The binder covers a surface made of the end of a helix, short stretches of strand and the neighbouring loops on an MBL fold metallo-hydrolase from Actinomycetota. All binding outcomes here are predicted from computed models of the two proteins together, and neither structures nor affinities are measured.

The target sequence is MDNASYLVSTGGHALLIDAAAEPSRLLEVADELKVKITDVLTTHRHADHVGGLTEVMSATGAPHHASAQDADALPEPVDVTWGQDASVDESRELVTSSPLLEKLGLRYVILRGHTDGGLAVILPAEHAEDGVTHLFPGDSLFPGGVGKTDDNEAFTRLFNDVTARCFTLPDDTVVHPGHGDPTTIGAERPHLDEWRERGW

The starting design, an 87-residue minibinder, is MRLEREDIRVVFQGRELKVRFNRFEGGVRVLLLGGRNNLLISWPAAEFRNPDAAEYEVEVEGDRIRVEIESEGEVEIYEVTKEELFR

The predicted pose of the binder on its target:
């Protein structure tokens, strides 16, 4: 399975983004790193991003976060929903169950089109250990393009959300997609006109 | 070993809130949620020898919400005030 899972941690507490697969391995990695998974977030409703979700939830009891738009389609109930108003371009505060994780100042945006409610997480540069912004867009943004959409209307919506909500971030922002290799906002920005004209 | 959820709804300071109890392998986690499942408070998980026997009580007393979990003599209590929620 080529799906990415991410641990965003500070002070021994972690947010798990997408319990995609191999839940015993994810729990082992957290234990080896000496971090407690205090929150679990699912970026979108596609099944390949939730394969380990049930086991992780049972082991941790952590609150499950997802967008309001995708929540009902997930195999585990969602405790905390975000982005009821998906028309907002500005990032909004993402609140976790951990006072330590709150020091990271996590934010979110909604990216519509790959699903109705892609939930993207932003770690601001000022709170990141390496001093750069980190974006976790799930399957909405990849090296070379936006995520797969079913028709041109969905593509246009996703492209507009991604440009308005992600491409306002600094060029050195690291993008951690739901599959495959990372990229940066700066590496992708010159290609936006190509994507728009291409229509996919 | 499945996580089980139970909700108790309350009206506090004119707002409908939800206290959610997530019962899991090692205990019970309590969340205070707003009307659109926005997270207001997440308390530390309460550990119990027998989480399956847990019983829950939520009490609203004026400016305060009190949450109690009891399982076979073990008790955990959480509280939050209006001032803490709406500063």
């Amino acid at each position: 399975m080529d799906n990415a899972s991410y641990l965003v941690s500070t002070g021994g507490h972690a947010l798990l983004i997408d319990a995609a697969a191999e839940p015993s391995r994810l729990l082992e990695v957290a234990d080896e790193l000496k971090v407690k998974i205090t929150d679990v977030l699912t970026t979108h409703r596609h099944a390949d991003h939730v394969g380990g979700l049930t086991e992780v939830m049972s082991a941790t009891g952590a609150p499950h976060h997802a967008s309001a738009q995708d929540a009902d389609a997930l195999p585990e109930p969602v405790d905390v929903t975000w982005g009821q108003d998906a028309s907002v371009d500005e990032s909004r505060e993402l609140v976790t169950s951990s006072p330590l994780l709150e020091k990271l100042g996590l934010r979110y945006v909604i990216l519509r089109g790959h699903t109705d409610g892609g939930l993207a997480v932003i770690l601001p540069a000022e709170h990141a250990e390496d001093g750069v912004t980190h974006l976790f867009p799930g399957d909405s943004l990849f090296p070379g393009g936006v995520g797969k959409t079913d028709d041109n209307e969905a593509f246009t919506r996703l492209f507009n959300d991604v440009t308005a909500r992600c491409f306002t971030l600094p060029d050195d922002t690291v993008v951690h997609p739901g599959h495959g290799d990372p990229t940066t906002i700066g590496a992708e920005r010159p290609h936006l006109d190509e994507w728009r004209e291409r229509g996919w | 070993m499945r996580l089980e959820r139970e909700d108790i709804r309350v009206v506090f300071q004119g707002r409908e809130l939800k206290v959610r109890f997530n019962r899991f392998e090692g205990g019970v986690r309590v969340l205070l949620l707003g009307g659109r499942n926005n997270l207001l408070i997440s308390w530390p998980a309460a550990e119990f020898r027998n989480p399956d026997a847990a019983e829950y009580e939520v009490e609203v007393e004026g400016d305060r919400i009190r949450v109690e979990i009891e399982s076979e003599g073990e008790v955990e209590i959480y509280e939050v005030t209006k001032e803490e929620l709406f500063r």

Initially, binder Arg5, Arg20 and Asn22 converge on target Asp79, while binder Leu3 and Phe24 lie over the helix end and loop between target Met57 and Gly61. Binder Leu31 rests on target Pro63, Asn37 pairs its backbone with target Thr81, and Leu39 covers target Val80 and Thr96. Each step mutates the binder and is compared with the current lead, the best design up to that point.

The first step changes arginine 2 to lysine, glutamine 13 to glutamate and isoleucine 41 to phenylalanine, and is predicted to be advantageous. Arg2 forms a salt bridge with target Glu76, whereas lysine only grazes target Ser58, and binder Arg29 also loses its hydrogen bond to the target Gly61 backbone. Positions 13 and 41 make no lasting contact. The contacts do not explain the gain, but the Arg2 bridge appears dispensable. This variant becomes the current lead.

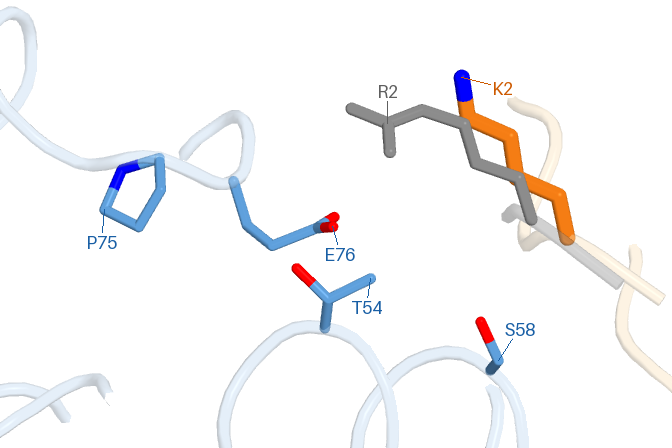
Arginine 2 to lysine near target Ser58 and Glu76, with the old side chain gray, the new one orange and target residues blue. Throughout, dashed lines are the polar contacts of just the one model drawn; the text counts only contacts that most of the models share.

Changing phenylalanine 24 to methionine and asparagine 37 to glutamine is expected to reduce affinity sharply, and no reliable complex emerges. In the lead, the Phe24 ring lies across target Ala59, Thr60 and Gly61, a surface that flexible methionine may cover less well. Glutamine could in principle keep the backbone bond from position 37 to target Thr81, but its extra length may be awkward.

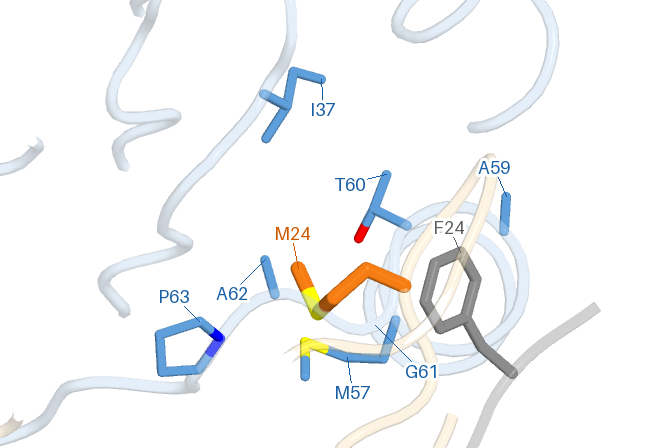
Phenylalanine 24 to methionine, laid onto the earlier pose beside target Ala59, Thr60 and Gly61.

Predicted affinity increases with valine 11 to threonine, leucine 32 to isoleucine and the binder's glutamate 76 to valine. None of these strand positions holds a contact with the target before or after. All three new residues are β-branched and suit strands, so the benefit may come through the binder's own fold. The mutations are carried forward.

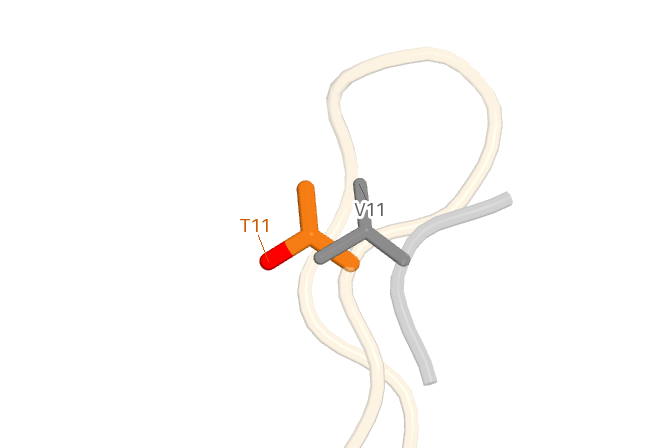
Valine 11 to threonine, with no target residue close enough to draw.

Leucine 3 to phenylalanine, arginine 5 to alanine and phenylalanine 24 to tyrosine give a much poorer predicted binder, with no dependable placement on the target. Alanine cannot replace Arg5, which bridges to target Asp79, lies against Pro77 and hydrogen bonds to that proline's backbone. The other mutations add bulk over target Met57 and Gly61, so the loss cannot be assigned to one change.

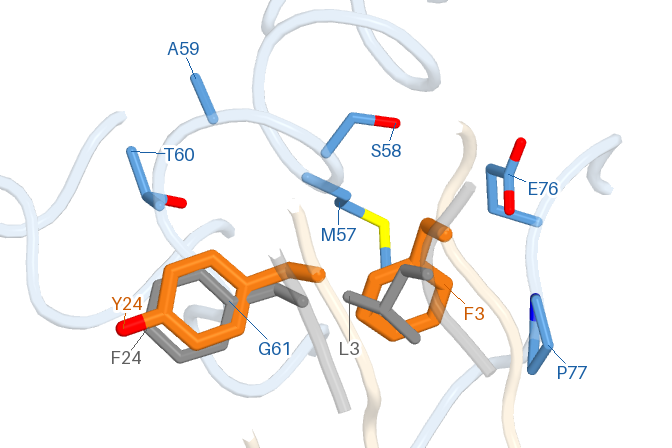
Phenylalanine 24 to tyrosine and leucine 3 to phenylalanine near target Met57, Thr60 and Gly61.

The combination of asparagine 22 to tyrosine, glutamate 25 to histidine and asparagine 37 to leucine is predicted to be severely damaging. Its binding mode is uncertain. Asn22 donates a hydrogen bond to target Asp79, which a much longer tyrosine is unlikely to reproduce. Leucine puts a nonpolar group beside the backbone pairing with target Thr81, while Glu25 has only a marginal contact with Ser58 to lose.

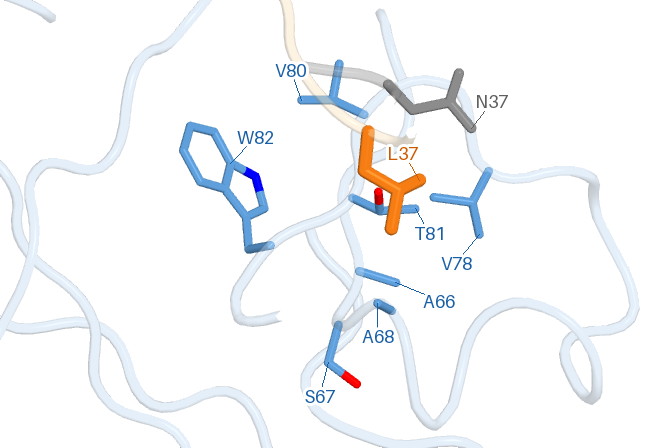
Asparagine 37 to leucine, overlaid on the earlier pose near target Val80 and Thr81.

With methionine 1 to tyrosine, arginine 5 to glutamine and leucine 33 to alanine, the design is predicted to bind far worse and has no well-defined position. Met1 only brushes target Ser58, and Leu33 only skims Asp79 and Val80. The likelier cause is position 5, since glutamine can donate hydrogen bonds but lacks the charge needed for a salt bridge to target Asp79.

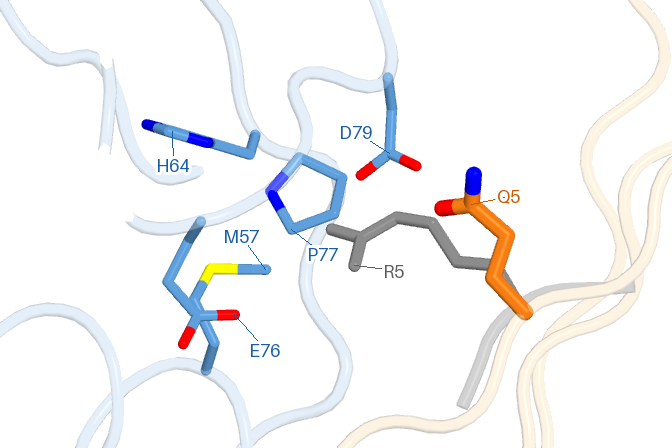
Arginine 5 to glutamine, placed on the earlier pose near target Pro77 and Asp79.

Arginine 5 to histidine, leucine 31 to glutamine and arginine 36 to leucine are expected to reduce affinity greatly, again without a credible complex. Histidine is shorter than arginine and mostly neutral, making it an unlikely partner for target Asp79. Glutamine makes the contact with target Pro63 polar. Arg36 bonds to target Thr81 through its backbone, so the role of its side chain is less clear.

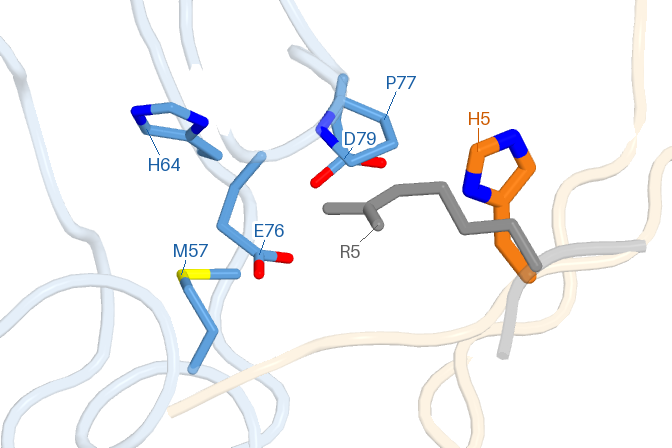
Arginine 5 to histidine, superimposed on the earlier pose beside target Pro77 and Asp79.

Predicted affinity decreases steeply with methionine 1 to phenylalanine, phenylalanine 24 to methionine and glutamate 25 to glycine. The model cannot place this variant with confidence. Met1 and Glu25 make only glancing contact with target Ser58, so suspicion falls again on the missing ring over Ala59 to Gly61, although glycine could also loosen the binder's loop.

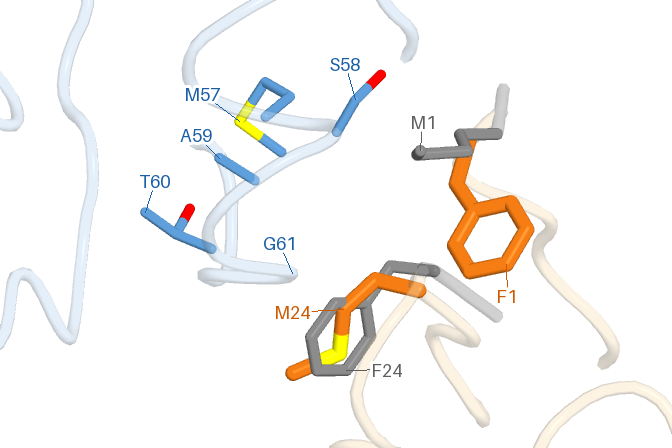
Phenylalanine 24 to methionine and methionine 1 to phenylalanine near target Ser58 through Gly61.

Glycine 34 to alanine, asparagine 38 to glutamine and serine 42 to alanine yield a better predicted binder. Ala42 still rests against target Ser97, though serine's hydrogen bond to that backbone is gone. Position 38 gives up a faint contact with target Val80, and position 34 remains out of contact. Meanwhile, binder Asn37 settles against target Asp79 and Val80, and this closer fit may outweigh the lost bond. The variant becomes the current lead.

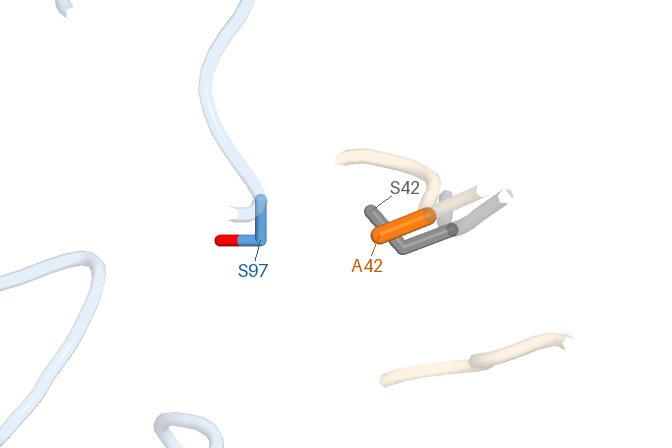
Serine 42 to alanine beside target Ser97.

Mutating phenylalanine 24 to proline and leucine 39 to isoleucine is predicted to be highly damaging, and leaves the binding mode unresolved. Proline removes the broad ring over target Gly61 and constrains the loop. Isoleucine keeps the hydrophobicity of Leu39, but branches closer to the backbone and may fit differently against target Val80 and Thr96.

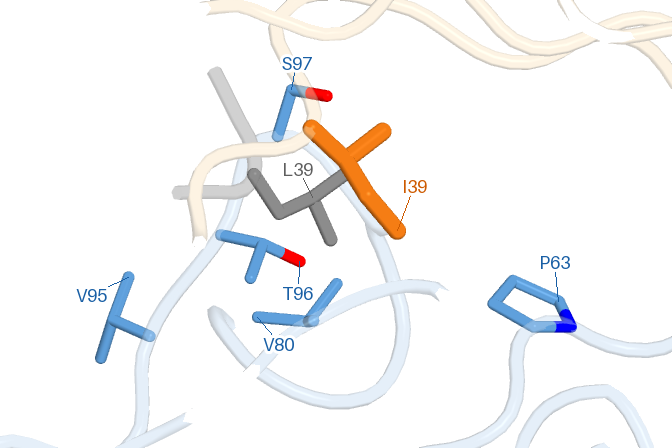
Leucine 39 to isoleucine near target Val80 and Thr96.

A variant with leucine 3 to glycine, glutamate 25 to proline and leucine 39 to arginine is predicted to bind much worse. Glycine abandons target Met57, and proline only grazes Ser58 and Ala59. Arg39 keeps contact with target Val80, reaches Val95 and hydrogen bonds to the Thr96 backbone. However, binder Arg5 loses its bond to the Pro77 backbone, Phe24 leaves Ala59 and Asn37 leaves Val80. One new polar contact apparently cannot offset this widespread loosening.

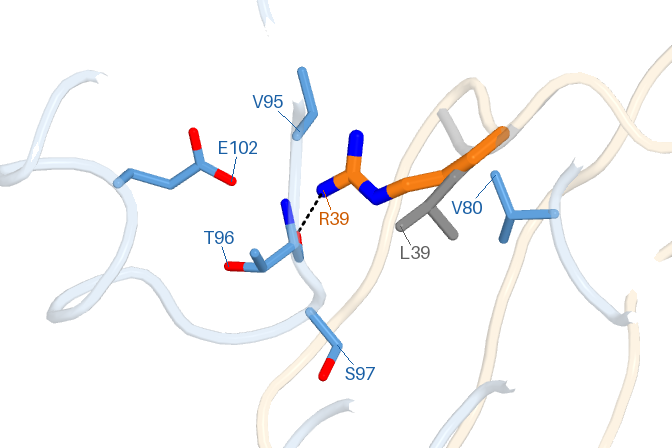
Leucine 39 to arginine among target Val80, Val95 and Thr96.

Glutamate 4 to arginine with aspartate 52 to glutamate is expected to enhance affinity. Neither position makes a persistent contact, before or after. The added positive charge could suit an acidic target, but no direct interaction accounts for the gain. Both mutations enter the current lead.

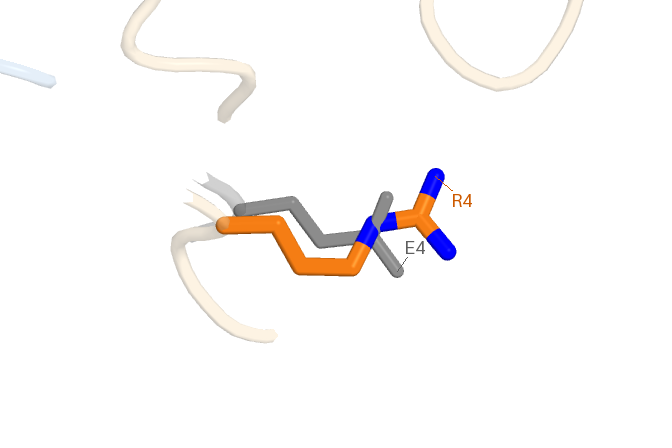
Glutamate 4 to arginine, with no target residue near enough to show.

Predicted affinity falls substantially with methionine 1 to asparagine, leucine 3 to tyrosine and arginine 29 to serine. Position 1 still just brushes target Ser58. Tyr3 keeps the Met57 contact, adds Gly61, and hydrogen bonds to Asp79 and the Ala62 backbone. Ser29 bonds to the Gly61 backbone, replacing arginine's bonds to the backbones of target Thr38 and Thr60. Binder Arg5 loses target Pro77 and a salt bridge it has by now formed with Glu76, and bonds to the Val78 backbone instead. Although binder Arg20 gains contacts with Asp79, the tyrosine may be intruding on a better arrangement.

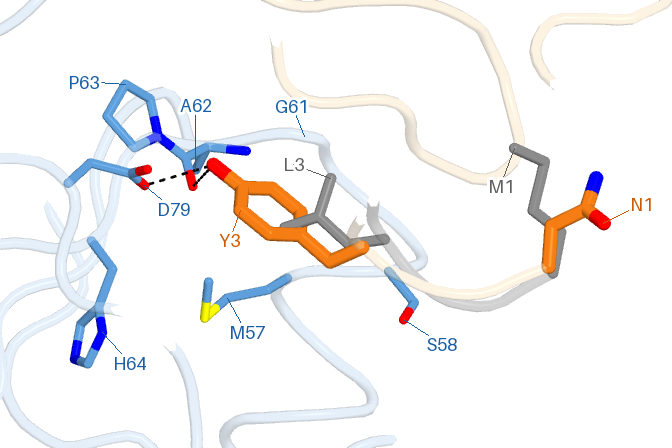
Leucine 3 to tyrosine and methionine 1 to asparagine near target Met57, Ser58, Ala62 and Asp79.

Lysine 2 to arginine, asparagine 22 to glycine and arginine 29 to tyrosine make a far poorer predicted binder. The restored Arg2 finds no stable partner, and glycine forfeits the hydrogen bonds of Asn22 to target Asp79 and the Gly61 backbone. Tyr29 lies over Gly61 and Pro63 and bonds to Asp79, but drops the bonds to Thr38 and Thr60. New contacts appear elsewhere, including a bridge from binder Arg36 to target Asp72, while those with Glu76, Ala59 and Val80 are reduced. The original polar network seems hard to replace.

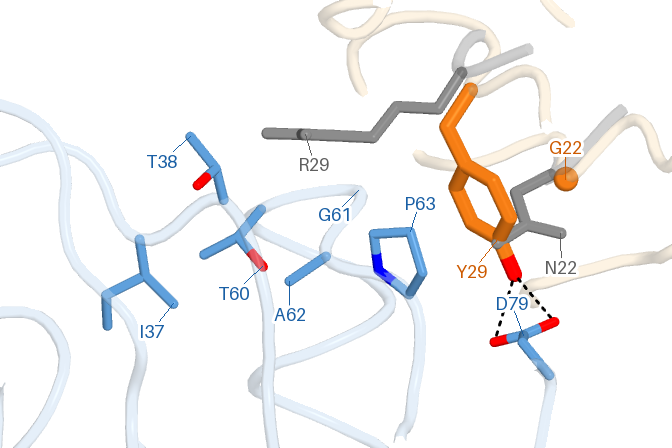
Arginine 29 to tyrosine and asparagine 22 to glycine near target Gly61, Pro63 and Asp79.

The step combining methionine 1 to glutamine, arginine 5 to glutamate and arginine 20 to isoleucine is predicted to be very damaging, with no trustworthy complex. Met1 contributes little contact, but the other mutations remove both arginines that bridge to target Asp79. Glutamate also brings negative charge toward target Glu76 and Asp79, where repulsion is likely.

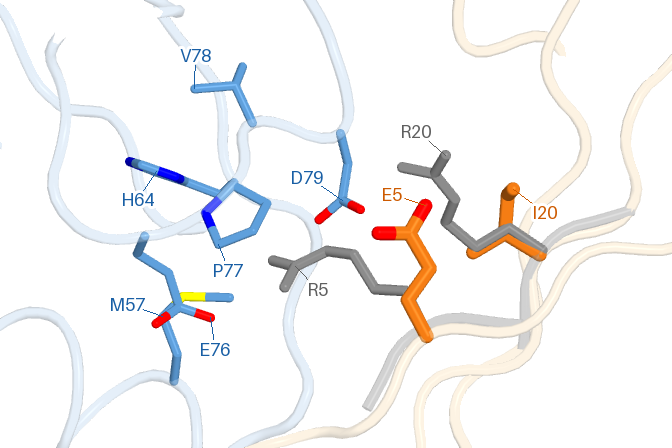
Arginine 5 to glutamate and arginine 20 to isoleucine, laid onto the earlier pose near target Glu76 and Asp79.

Glycine 35 to glutamate and glutamate 57 to arginine are predicted to be tolerated, leaving binding about the same. Neither strand position engages the target in either form, which fits the neutral result. The current lead is retained.

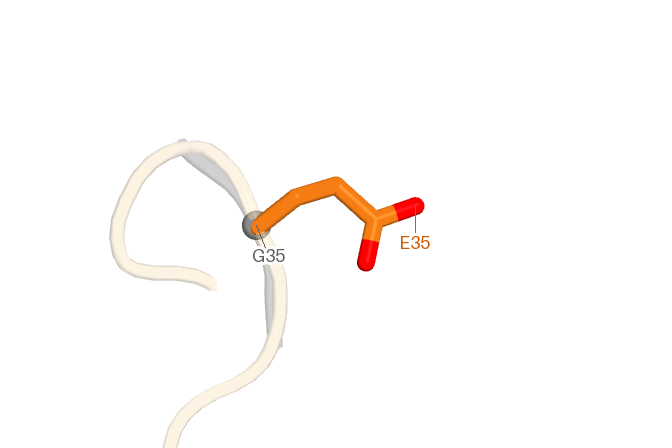
Glycine 35 to glutamate, with no target residue within drawing distance.

After arginine 5 to phenylalanine, phenylalanine 24 to tyrosine and alanine 42 to glutamate, the design is predicted to bind far worse. It also adopts a different pose. Phe5 sits on target Met57, Ser58 and Gly61, away from the acidic pair, and Tyr24 has no lasting contact. Glu42 exchanges target Ser97 for a salt bridge to Lys36. Losing the charged anchor plausibly allows this shift.

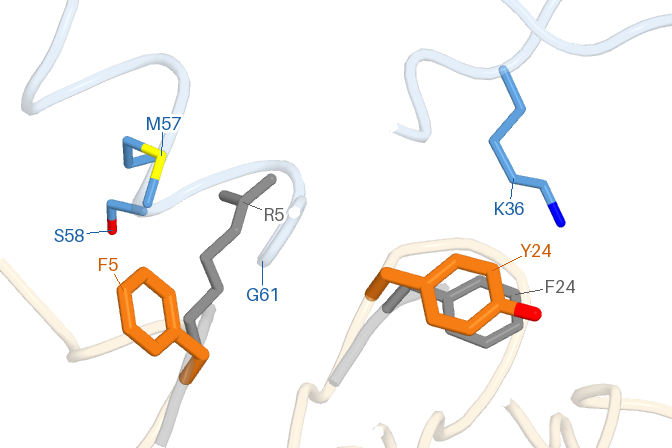
Arginine 5 to phenylalanine and phenylalanine 24 to tyrosine near target Met57, Ser58 and Gly61, with the old binder laid onto the new pose.

Phenylalanine 24 to tyrosine, leucine 31 to glutamine and leucine 39 to phenylalanine are expected to reduce affinity markedly, and no convincing complex forms. All three alter nonpolar contacts, adding a hydroxyl near target Gly61, an amide over Pro63 and a larger ring against Val80 and Thr96. Arg5 is intact, which suggests that its salt bridges are not sufficient.

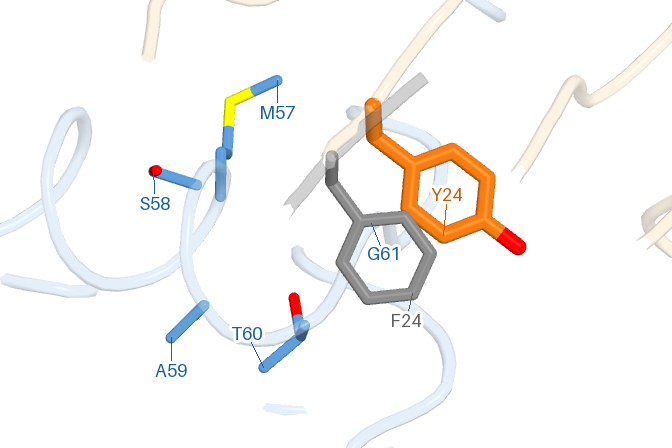
Phenylalanine 24 to tyrosine beside target Ala59, Thr60 and Gly61.

The best design overall is the lead established by glutamate 4 to arginine and aspartate 52 to glutamate, which retains the three earlier sets of accepted mutations. It is predicted to bind far better than the starting design, through a confidently modelled interface.

Its sequence is MKLRREDIRVTFEGRELKVRFNRFEGGVRVLILAGRNQLLFAWPAAEFRNPEAAEYEVEVEGDRIRVEIESEGEVVIYEVTKEELFR

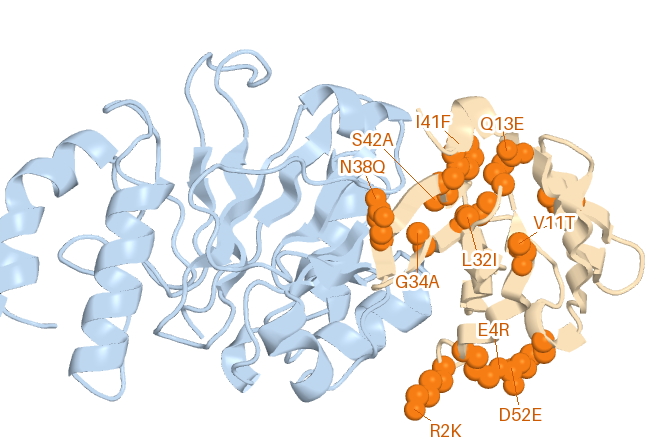
The final complex, with the target pale blue, the binder pale orange and side chains that differ from the start as orange spheres.

For this target, the predictions favor a positively charged, hydrogen-bonding cluster around Asp79. Binder Arg5 spans target Glu76, Pro77 and Asp79, supported by Arg20 and the short amide of Asn22, while Arg29 reaches the backbones of target Thr38 and Thr60. Around this cluster they favor closely fitted nonpolar side chains: Leu3 on target Met57, Phe24 across Ala59 to Gly61, Leu31 on Pro63 and Leu39 on Val80 and Thr96. Binder Arg36 and Asn37 secure target Thr81 through their backbones, and a small alanine suffices against Ser97.

The predictions disfavor removing or reversing the charge at position 5, replacing Phe24 even with tyrosine, crowding Asp79 with new aromatic residues, and altering the size, shape or polarity of the interface leucines. Because mutations come in groups, these individual preferences remain inferences. The predicted gains come from keeping this core intact and adjusting positions at its edge or outside the interface.